# Fitting a nanobody to the helix and strand of a DUF4286 protein

How does a binder grip a surface that is part grease and part polar chemistry? On this DUF4286 family protein from a Flavobacteriales bacterium, a helical stretch mixes hydrophobic and charged side chains, while a nearby strand offers aromatic rings and backbone hydrogen-bonding groups. A nanobody must cover the nonpolar parts without stranding the polar ones. All structures and binding effects here are computed, and only experiments could confirm them.

Target sequence: MIVYNVSCSVDKSIIKDWLKWIIENHIPEILSCSRFIEAKIYRVVSSKENDITYAIAYKCHNIKDLHHYQANFALDLQKKHLDKFGEKVFCFRTVLEEINIKK

Starting nanobody: QVQLVESGGGPVEAGGSLRLSCAASGRTDSIYAMAWFRQAPGKEREFLSVLVWSSGTTSIADSVKGRFTMSRDPAKITVYLQMNGLKPEDTAVYYCAAKSNPGGDNPFRSRAYDDWGQGTQVTVSS

Backbone model:
């Protein structure tokens, strides 16, 4: 399994609007056009008041499915996010491969 | 590493057109995206356009939409920036950049890019 993780640092002035849009619009749009089979969103637990970060984990079966999203849809969806929130959100993307834990 | 060589800059009168080229060499099989940025004196580098190499999909900055278009020649591993209706405000050094990692920062930001060309000067006279 492959996890495409998007970590977003969000300005506190827009958290409510950003969360509403990300959950109700952006994540559903990504799931509808891609081969991701699920998405989960997490808030990073931090002691720093201005350190507000969310992680959005998109799961797919293999790297080929992720490459399909990146080649055909990622650019447009990233532009929509940037156009709406600008520099008040900074996102960093990583690709993770699940490694089986042996018993 | 990817080496990038820009060409096609120079002086042009307002209302005129230029076509910039950026030829890539080296580890070109690793290219995810190529982009054009520009930097005017005393200003930060400004995003202009990006092309995803595998699909040819592009995005153009709103500030130049309708005037600038980006394209590629896969055989030459080259991207182009067609610039029409040029204005004195378009005077800048124009940079080509390549991004090998589809992760990281978004492709609309200069820090997302691993390799950069030397730049080509575009000067638009009134």
């Amino acid at each position: 399994m492959i996890v495409y993780n998007v970590s977003c640092s969000v300005d506190k002035s827009i958290i409510k609007d950003w969360l509403k849009w990300i959950i109700e619009n952006h994540i559903p749009e990504i799931l509808s056009c891609s081969r991701f089979i699920e998405a989960k969103i997490y808030r990073v637990v931090s002691s720093k008041e201005n350190d507000i970060t969310y992680a959005i984990a998109y799961k797919c079966h293999n790297i080929k499915d992720l490459h399909h999203y990146q080649a055909n849809f990622a650019l447009d969806l990233q532009k929509k996010h940037l156009d709406k929130f600008g520099e008040k959100v900074f996102c960093f993307r990583t690709v993770l491969e699940e490694i089986n834990i042996k018993k | 590493q990817v080496q990038l060589v820009e060409s096609g800059g120079g002086p042009v009168e307002a209302g005129g057109s230029l076509r910039l080229s950026c030829a890539a060499s080296g580890r070109t099989d690793s290219i995810y995206a190529m982009a054009w940025f520009r930097q005017a004196p005393g200003k930060e580098r400004e995003f202009l356009s990006v092309l995803v190499w595998s699909s040819g999909t592009t995005s153009i900055a709103d500030s130049v939409k309708g005037r600038f278009t980006m394209s590629r020649d896969p055989a030459k591993i080259t991207v182009y920036l067609q610039m029409n209706g040029l204005k004195p405000e378009d005077t800048a050094v124009y940079y080509c950049a390549a991004k090998s990692n589809p992760g990281g920062d978004n492709p609309f930001r200069s820090r997302a890019y691993d390799d950069w060309g030397q730049g080509t000067q575009v000067t638009v006279s009134s």

Numbering runs sequentially along each chain and follows no antibody scheme. Each candidate is built from the best design so far and compared with it.

## 1. Position 54

The first candidate changes S to E at position 54, in CDR2, where the serine only grazes target A71. Predicted affinity is essentially unchanged. The glutamate packs against A71 but finds no charged partner, which may explain why the extra contact earns nothing. The starting design stays.

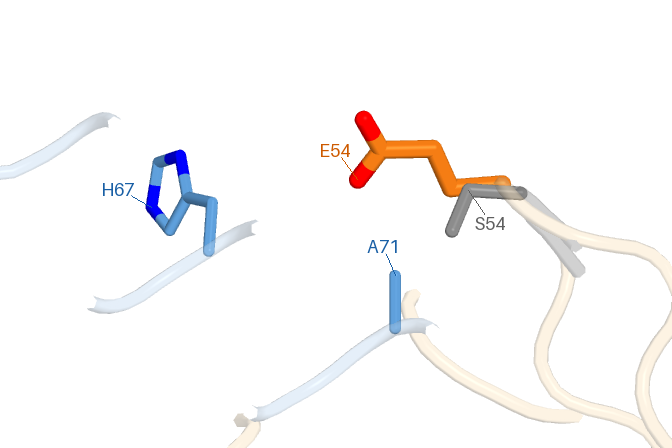
S to E at position 54 near target H67 and A71, with the old side chain gray, the new one orange and target residues blue. Each close-up shows one of several predicted models, with close polar atoms joined by dashes; the text follows the consensus of the predictions, so the two can differ.

## 2. Positions 32 and 104

Two substitutions come together: Y to F at position 32, in CDR1, and G to A at position 104, in CDR3. The tyrosine packs on target Q70 and hydrogen-bonds to its backbone, while the glycine makes a backbone-to-backbone hydrogen bond with target R93.

Predicted affinity falls steeply, and no reliable bound arrangement emerges. Losing the hydroxyl or crowding the strand with a methyl could each be responsible. Neither substitution is kept.

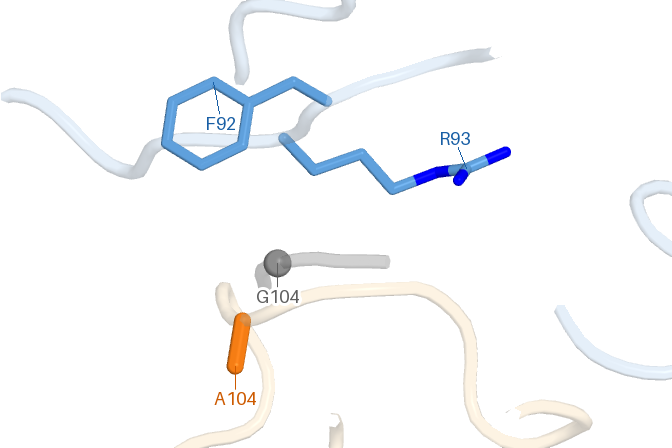
G to A at position 104, with target F92 and R93.

## 3. Positions 103 and 104

Next come G to W at position 103 and G to S at position 104. The first glycine brushes target R93, and the second bonds to its backbone.

The pair is predicted to diminish binding and is dropped. The tryptophan spreads over target Y4, L66, H67, Q70 and V95, but the backbone bond disappears, as does binder P102's packing on Q70. The added surface apparently cannot make up for a disturbed loop, though either substitution could cause the disturbance.

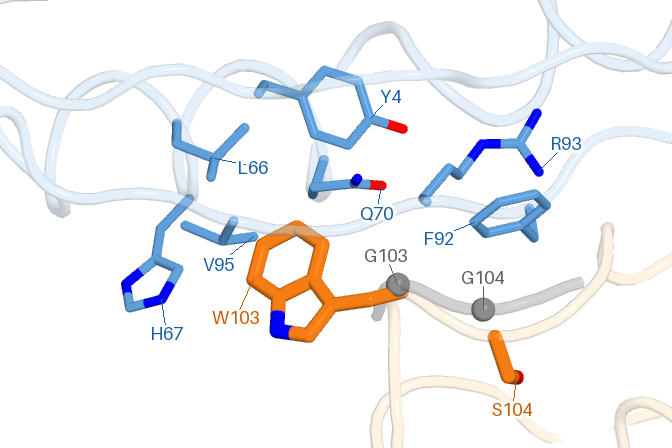
G to W at position 103 and G to S at position 104, with target residues including Y4, Q70, R93 and V95.

## 4. Positions 57 and 105

This candidate combines T to W at position 57, in CDR2, with D to E at position 105, in CDR3. The threonine lightly touches target A71 and L75, and the aspartate rests on target F90.

Predicted binding drops sharply, with no trustworthy placement of the nanobody. Both side chains grow, so crowding is plausible, but the cause cannot be assigned. Both are discarded.

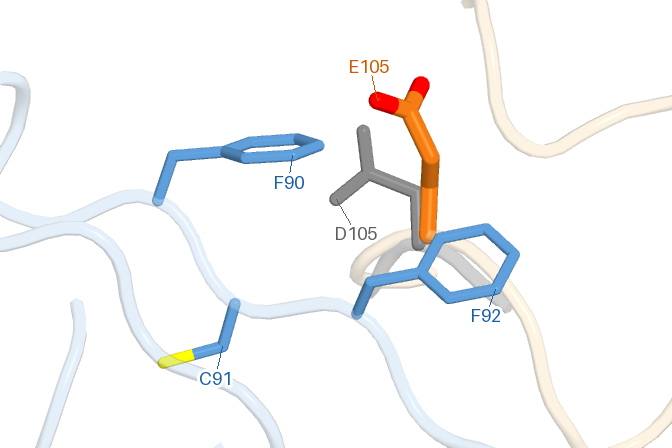
D to E at position 105, with target F90, C91 and F92.

## 5. Position 106

The substitution is N to G at position 106, where the CDR3 asparagine skims target Q78, C91 and R93. It is predicted to boost binding, and becomes part of the best design so far.

The glycine itself makes little contact, but neighboring binder D105 now packs on target F92. Removing the side chain probably gives the loop room or flexibility to settle against the strand.

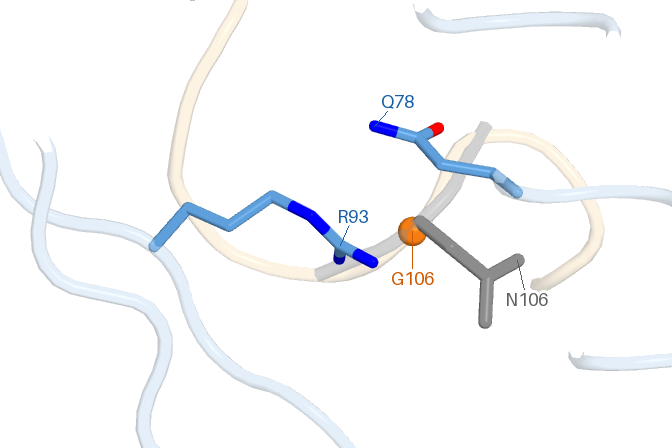
N to G at position 106, with target Q78 and R93.

## 6. Position 32

Here the change is Y to D at position 32, replacing the ring that packs and hydrogen-bonds at target Q70. Predicted affinity falls, so the tyrosine stays.

The aspartate holds no lasting contact, probably because it is too short. CDR3 adjusts too: P102 trades packing on target Q70 for a backbone hydrogen bond, P107 reaches target Q78, and D105 loses target F92.

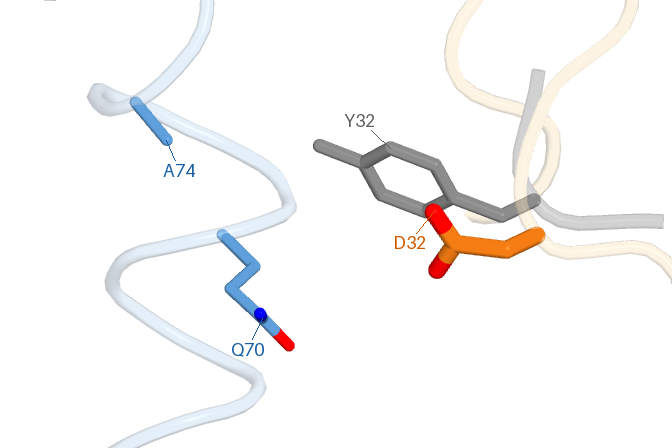
Y to D at position 32, with target Q70 and A74.

## 7. Position 52

In CDR2, V to S at position 52 replaces a side chain packed against target A71 and L75. The change is predicted to diminish binding and is set aside.

Serine hardly reaches either residue, and binder Y32 shifts from target Q70 to H67. This nonpolar patch seems to need valine's hydrophobic bulk, which may also help keep CDR1 in place.

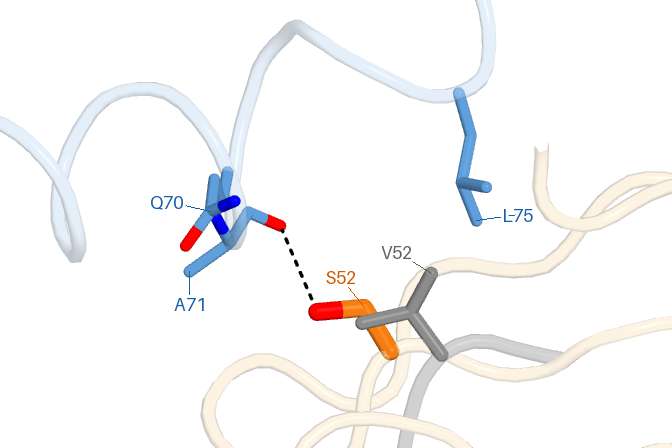
V to S at position 52, with target Q70, A71 and L75.

## 8. Position 108

The CDR3 substitution F to Y at position 108 concerns a ring lying against target L75, Q78, K79 and L82. Predicted affinity rises, and the tyrosine is carried forward.

It preserves all that packing and adds a hydrogen bond to the backbone of L75. The likely advantage is a polar bond gained without giving up the ring's fit.

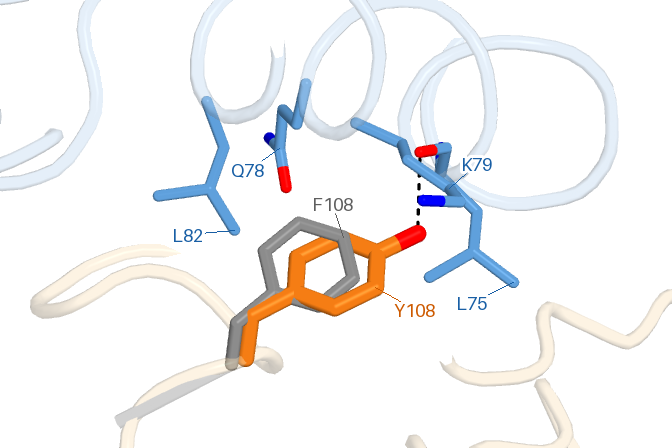
F to Y at position 108, with target L75, Q78, K79 and L82.

## 9. Position 106

Now comes G to E at position 106, where the glycine lies loosely beside target Q78, C91 and R93. A large loss of binding is predicted, so glycine remains.

The glutamate packs on R93 and forms a salt bridge with it, while binder S59 loses its contact with target L75. Fitting a side chain here may strain the loop by more than the charge pair repays.

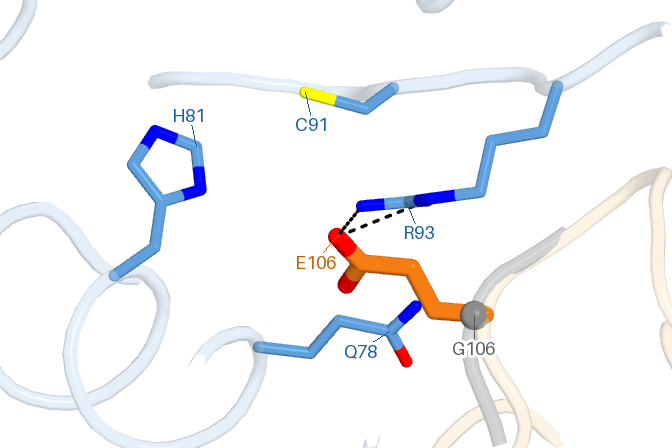
G to E at position 106, with target Q78, H81, C91 and R93.

## 10. Position 105

With D to W at position 105, a large ring replaces the aspartate resting on target F90 and F92. Predicted affinity holds level, and the aspartate is retained.

The tryptophan packs on target C91 and F92, apparently exchanging one contact for another of similar value. Bulk alone is evidently tolerated here.

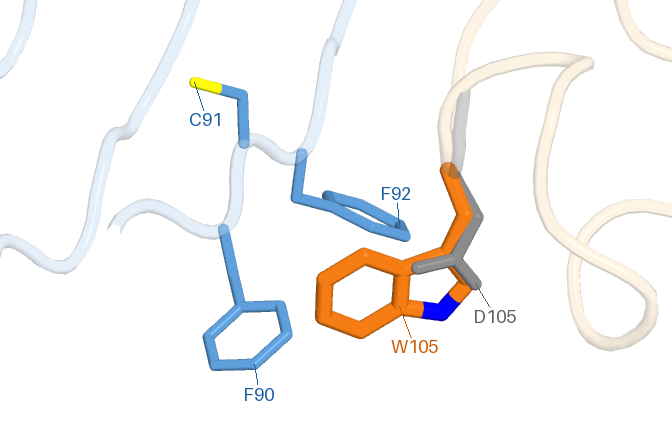
D to W at position 105, with target F90, C91 and F92.

## 11. Positions 58 and 103

This candidate pairs T to L at position 58, in CDR2, with G to N at position 103, in CDR3. The threonine is in faint contact with target L75, and the glycine with target Q70 and R93.

Together they are predicted to boost binding, and both join the best design so far. The asparagine hydrogen-bonds to Q70, the leucine stays marginal, and binder D105 lets go of target F90. The new bond is a tempting explanation, but neither substitution is tested alone.

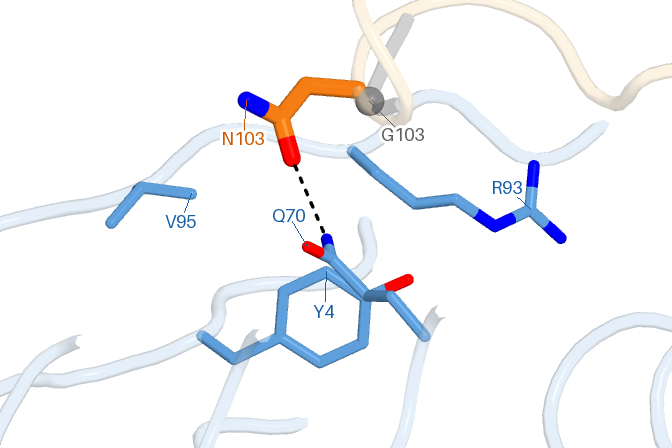
G to N at position 103, with target Y4, Q70, R93 and V95.

## 12. Position 107

The next substitution is P to W at position 107, where the CDR3 proline packs on target L75. Predicted affinity plunges, and no dependable complex is found. Tryptophan may be too large for the space, and the loop may also miss proline's backbone constraint. The proline stays.

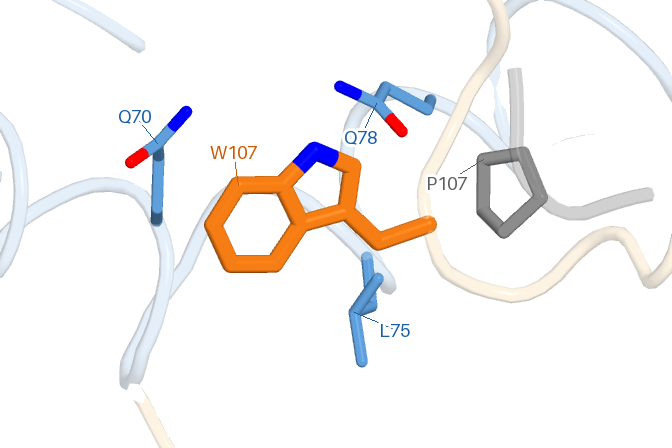
P to W at position 107, with target Q70, L75 and Q78.

## 13. Position 102

Another CDR3 proline, this one packed on target Q70, is changed: P to S at position 102. The serine is predicted to diminish binding and is not adopted.

It packs on Q70 and hydrogen-bonds to it, but binder N103 loses its own bond to Q70, Y32 loses its packing there, and D105 leaves target F92. The hydroxyl may compete with its neighbors for the glutamine.

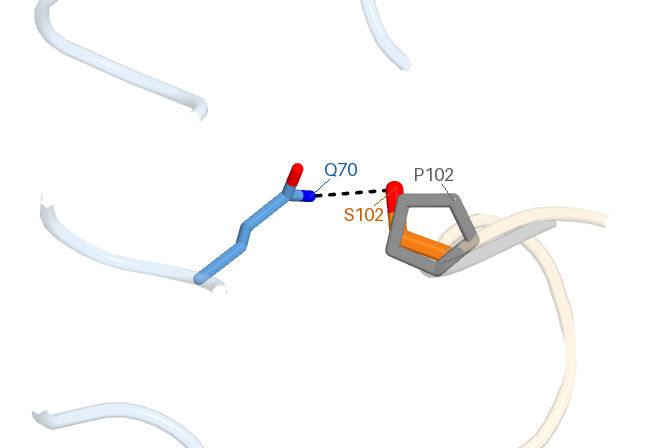
P to S at position 102, with target Q70.

## 14. Position 57

The change is T to N at position 57. In the best design so far, this threonine hydrogen-bonds to the backbone of target A71 and packs on L75.

Predicted binding is about the same, so threonine stays. The asparagine bonds to the backbone of target N72 instead, which looks like an even trade.

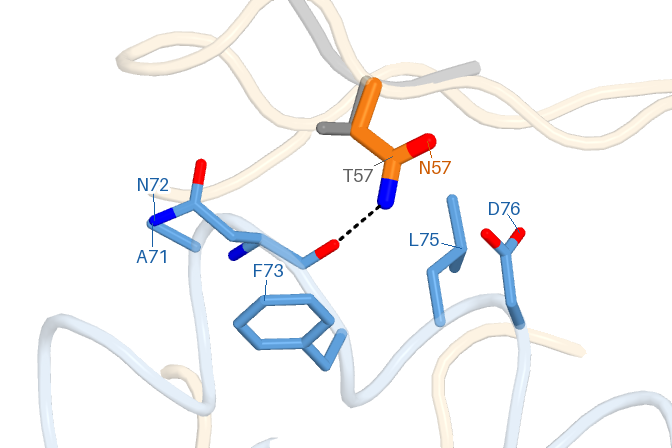
T to N at position 57, with target residues including A71, N72 and L75.

## 15. Position 102

This time it is P to A at position 102, again replacing the proline against target Q70. Predicted affinity is unmoved, and proline is kept.

Alanine preserves the packing. The ring therefore seems dispensable, suggesting that serine's trouble comes from its polarity.

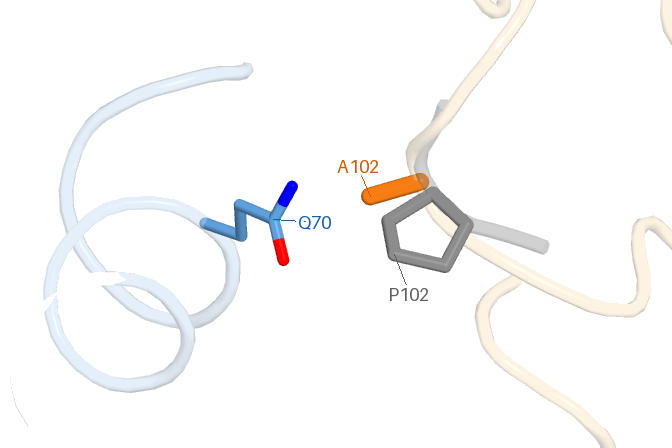
P to A at position 102, with target Q70.

## 16. Position 106

The substitution G to R at position 106 puts a long cation where glycine grazes target C91 and R93. It is predicted to diminish binding severely, leaving no credible docked arrangement, and is rejected.

Repulsion from R93 could contribute, but the oppositely charged glutamate also fares badly. Limited room or a need for glycine's flexibility better fits all the residues tried here.

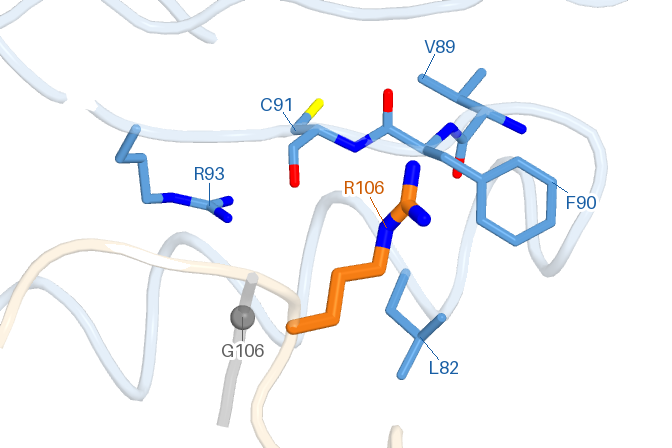
G to R at position 106, laid onto the earlier design's pose, with target residues including F90, C91 and R93.

## 17. Positions 57 and 59

In CDR2, T to N at position 57 is combined with S to W at position 59. Both original residues pack on target L75, and the threonine also bonds to the backbone of target A71.

Predicted affinity falls, and the pair is dropped. The asparagine again bonds to target N72. The tryptophan packs on target K79, whose salt bridge with binder framework residue D62 disappears, along with D62's unfavorable closeness to target D83. Since the asparagine alone is neutral, the likely cause is the tryptophan disrupting that bridge.

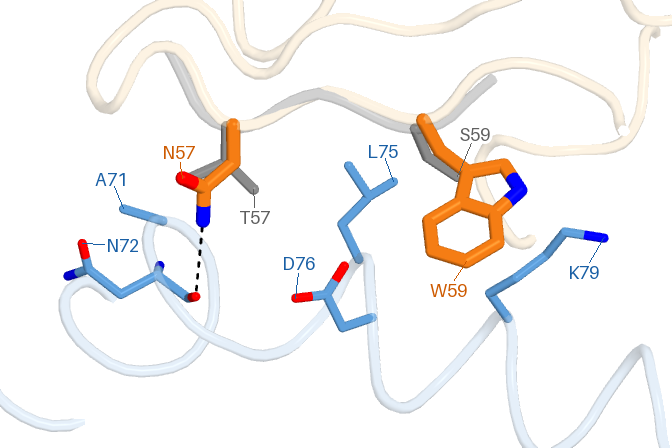
T to N at position 57 and S to W at position 59, with target residues including N72, L75 and K79.

## What this target wants

The best design overall is candidate 11, carrying T to L at position 58, G to N at position 103, N to G at position 106 and F to Y at position 108. Its predicted affinity is far above the start's, and its interface is modelled with confidence.

Final nanobody: QVQLVESGGGPVEAGGSLRLSCAASGRTDSIYAMAWFRQAPGKEREFLSVLVWSSGTLSIADSVKGRFTMSRDPAKITVYLQMNGLKPEDTAVYYCAAKSNPNGDGPYRSRAYDDWGQGTQVTVSS

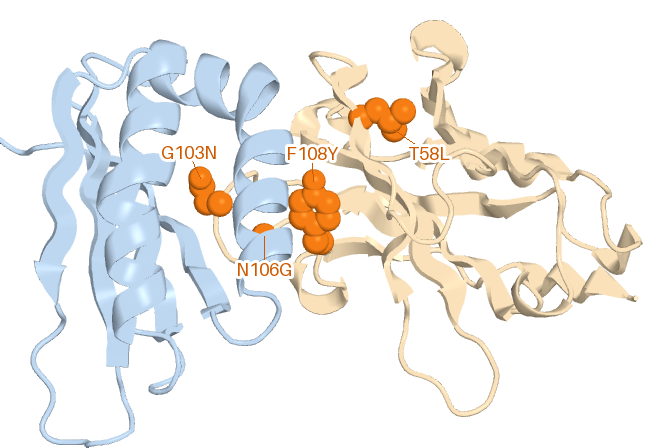
The final complex, with the target pale blue, the binder pale orange and side chains that differ from the start as orange spheres.

The predictions favor compact hydrophobic packing around target L75, supplied by binder V50, V52 and P107. Tyrosine at 108 adds a ring and a backbone hydrogen bond, while S55 and T57 bond to the backbone of target A71, and D62 pairs with target K79.

Around target Q70, they favor tyrosine at 32 and a small nonpolar residue at 102, with asparagine at 103 supported only alongside leucine at 58. Along the strand, they favor glycine at 106 and an intact backbone bond from binder G104 to target R93. Positions 54 and 105 appear more forgiving.

The changes to avoid, by these predictions, are side chains at 106, tryptophan at 107 and probably 59, and small polar replacements at 32, 52 or 102. A new contact seems most useful here when it leaves the neighboring ones in place.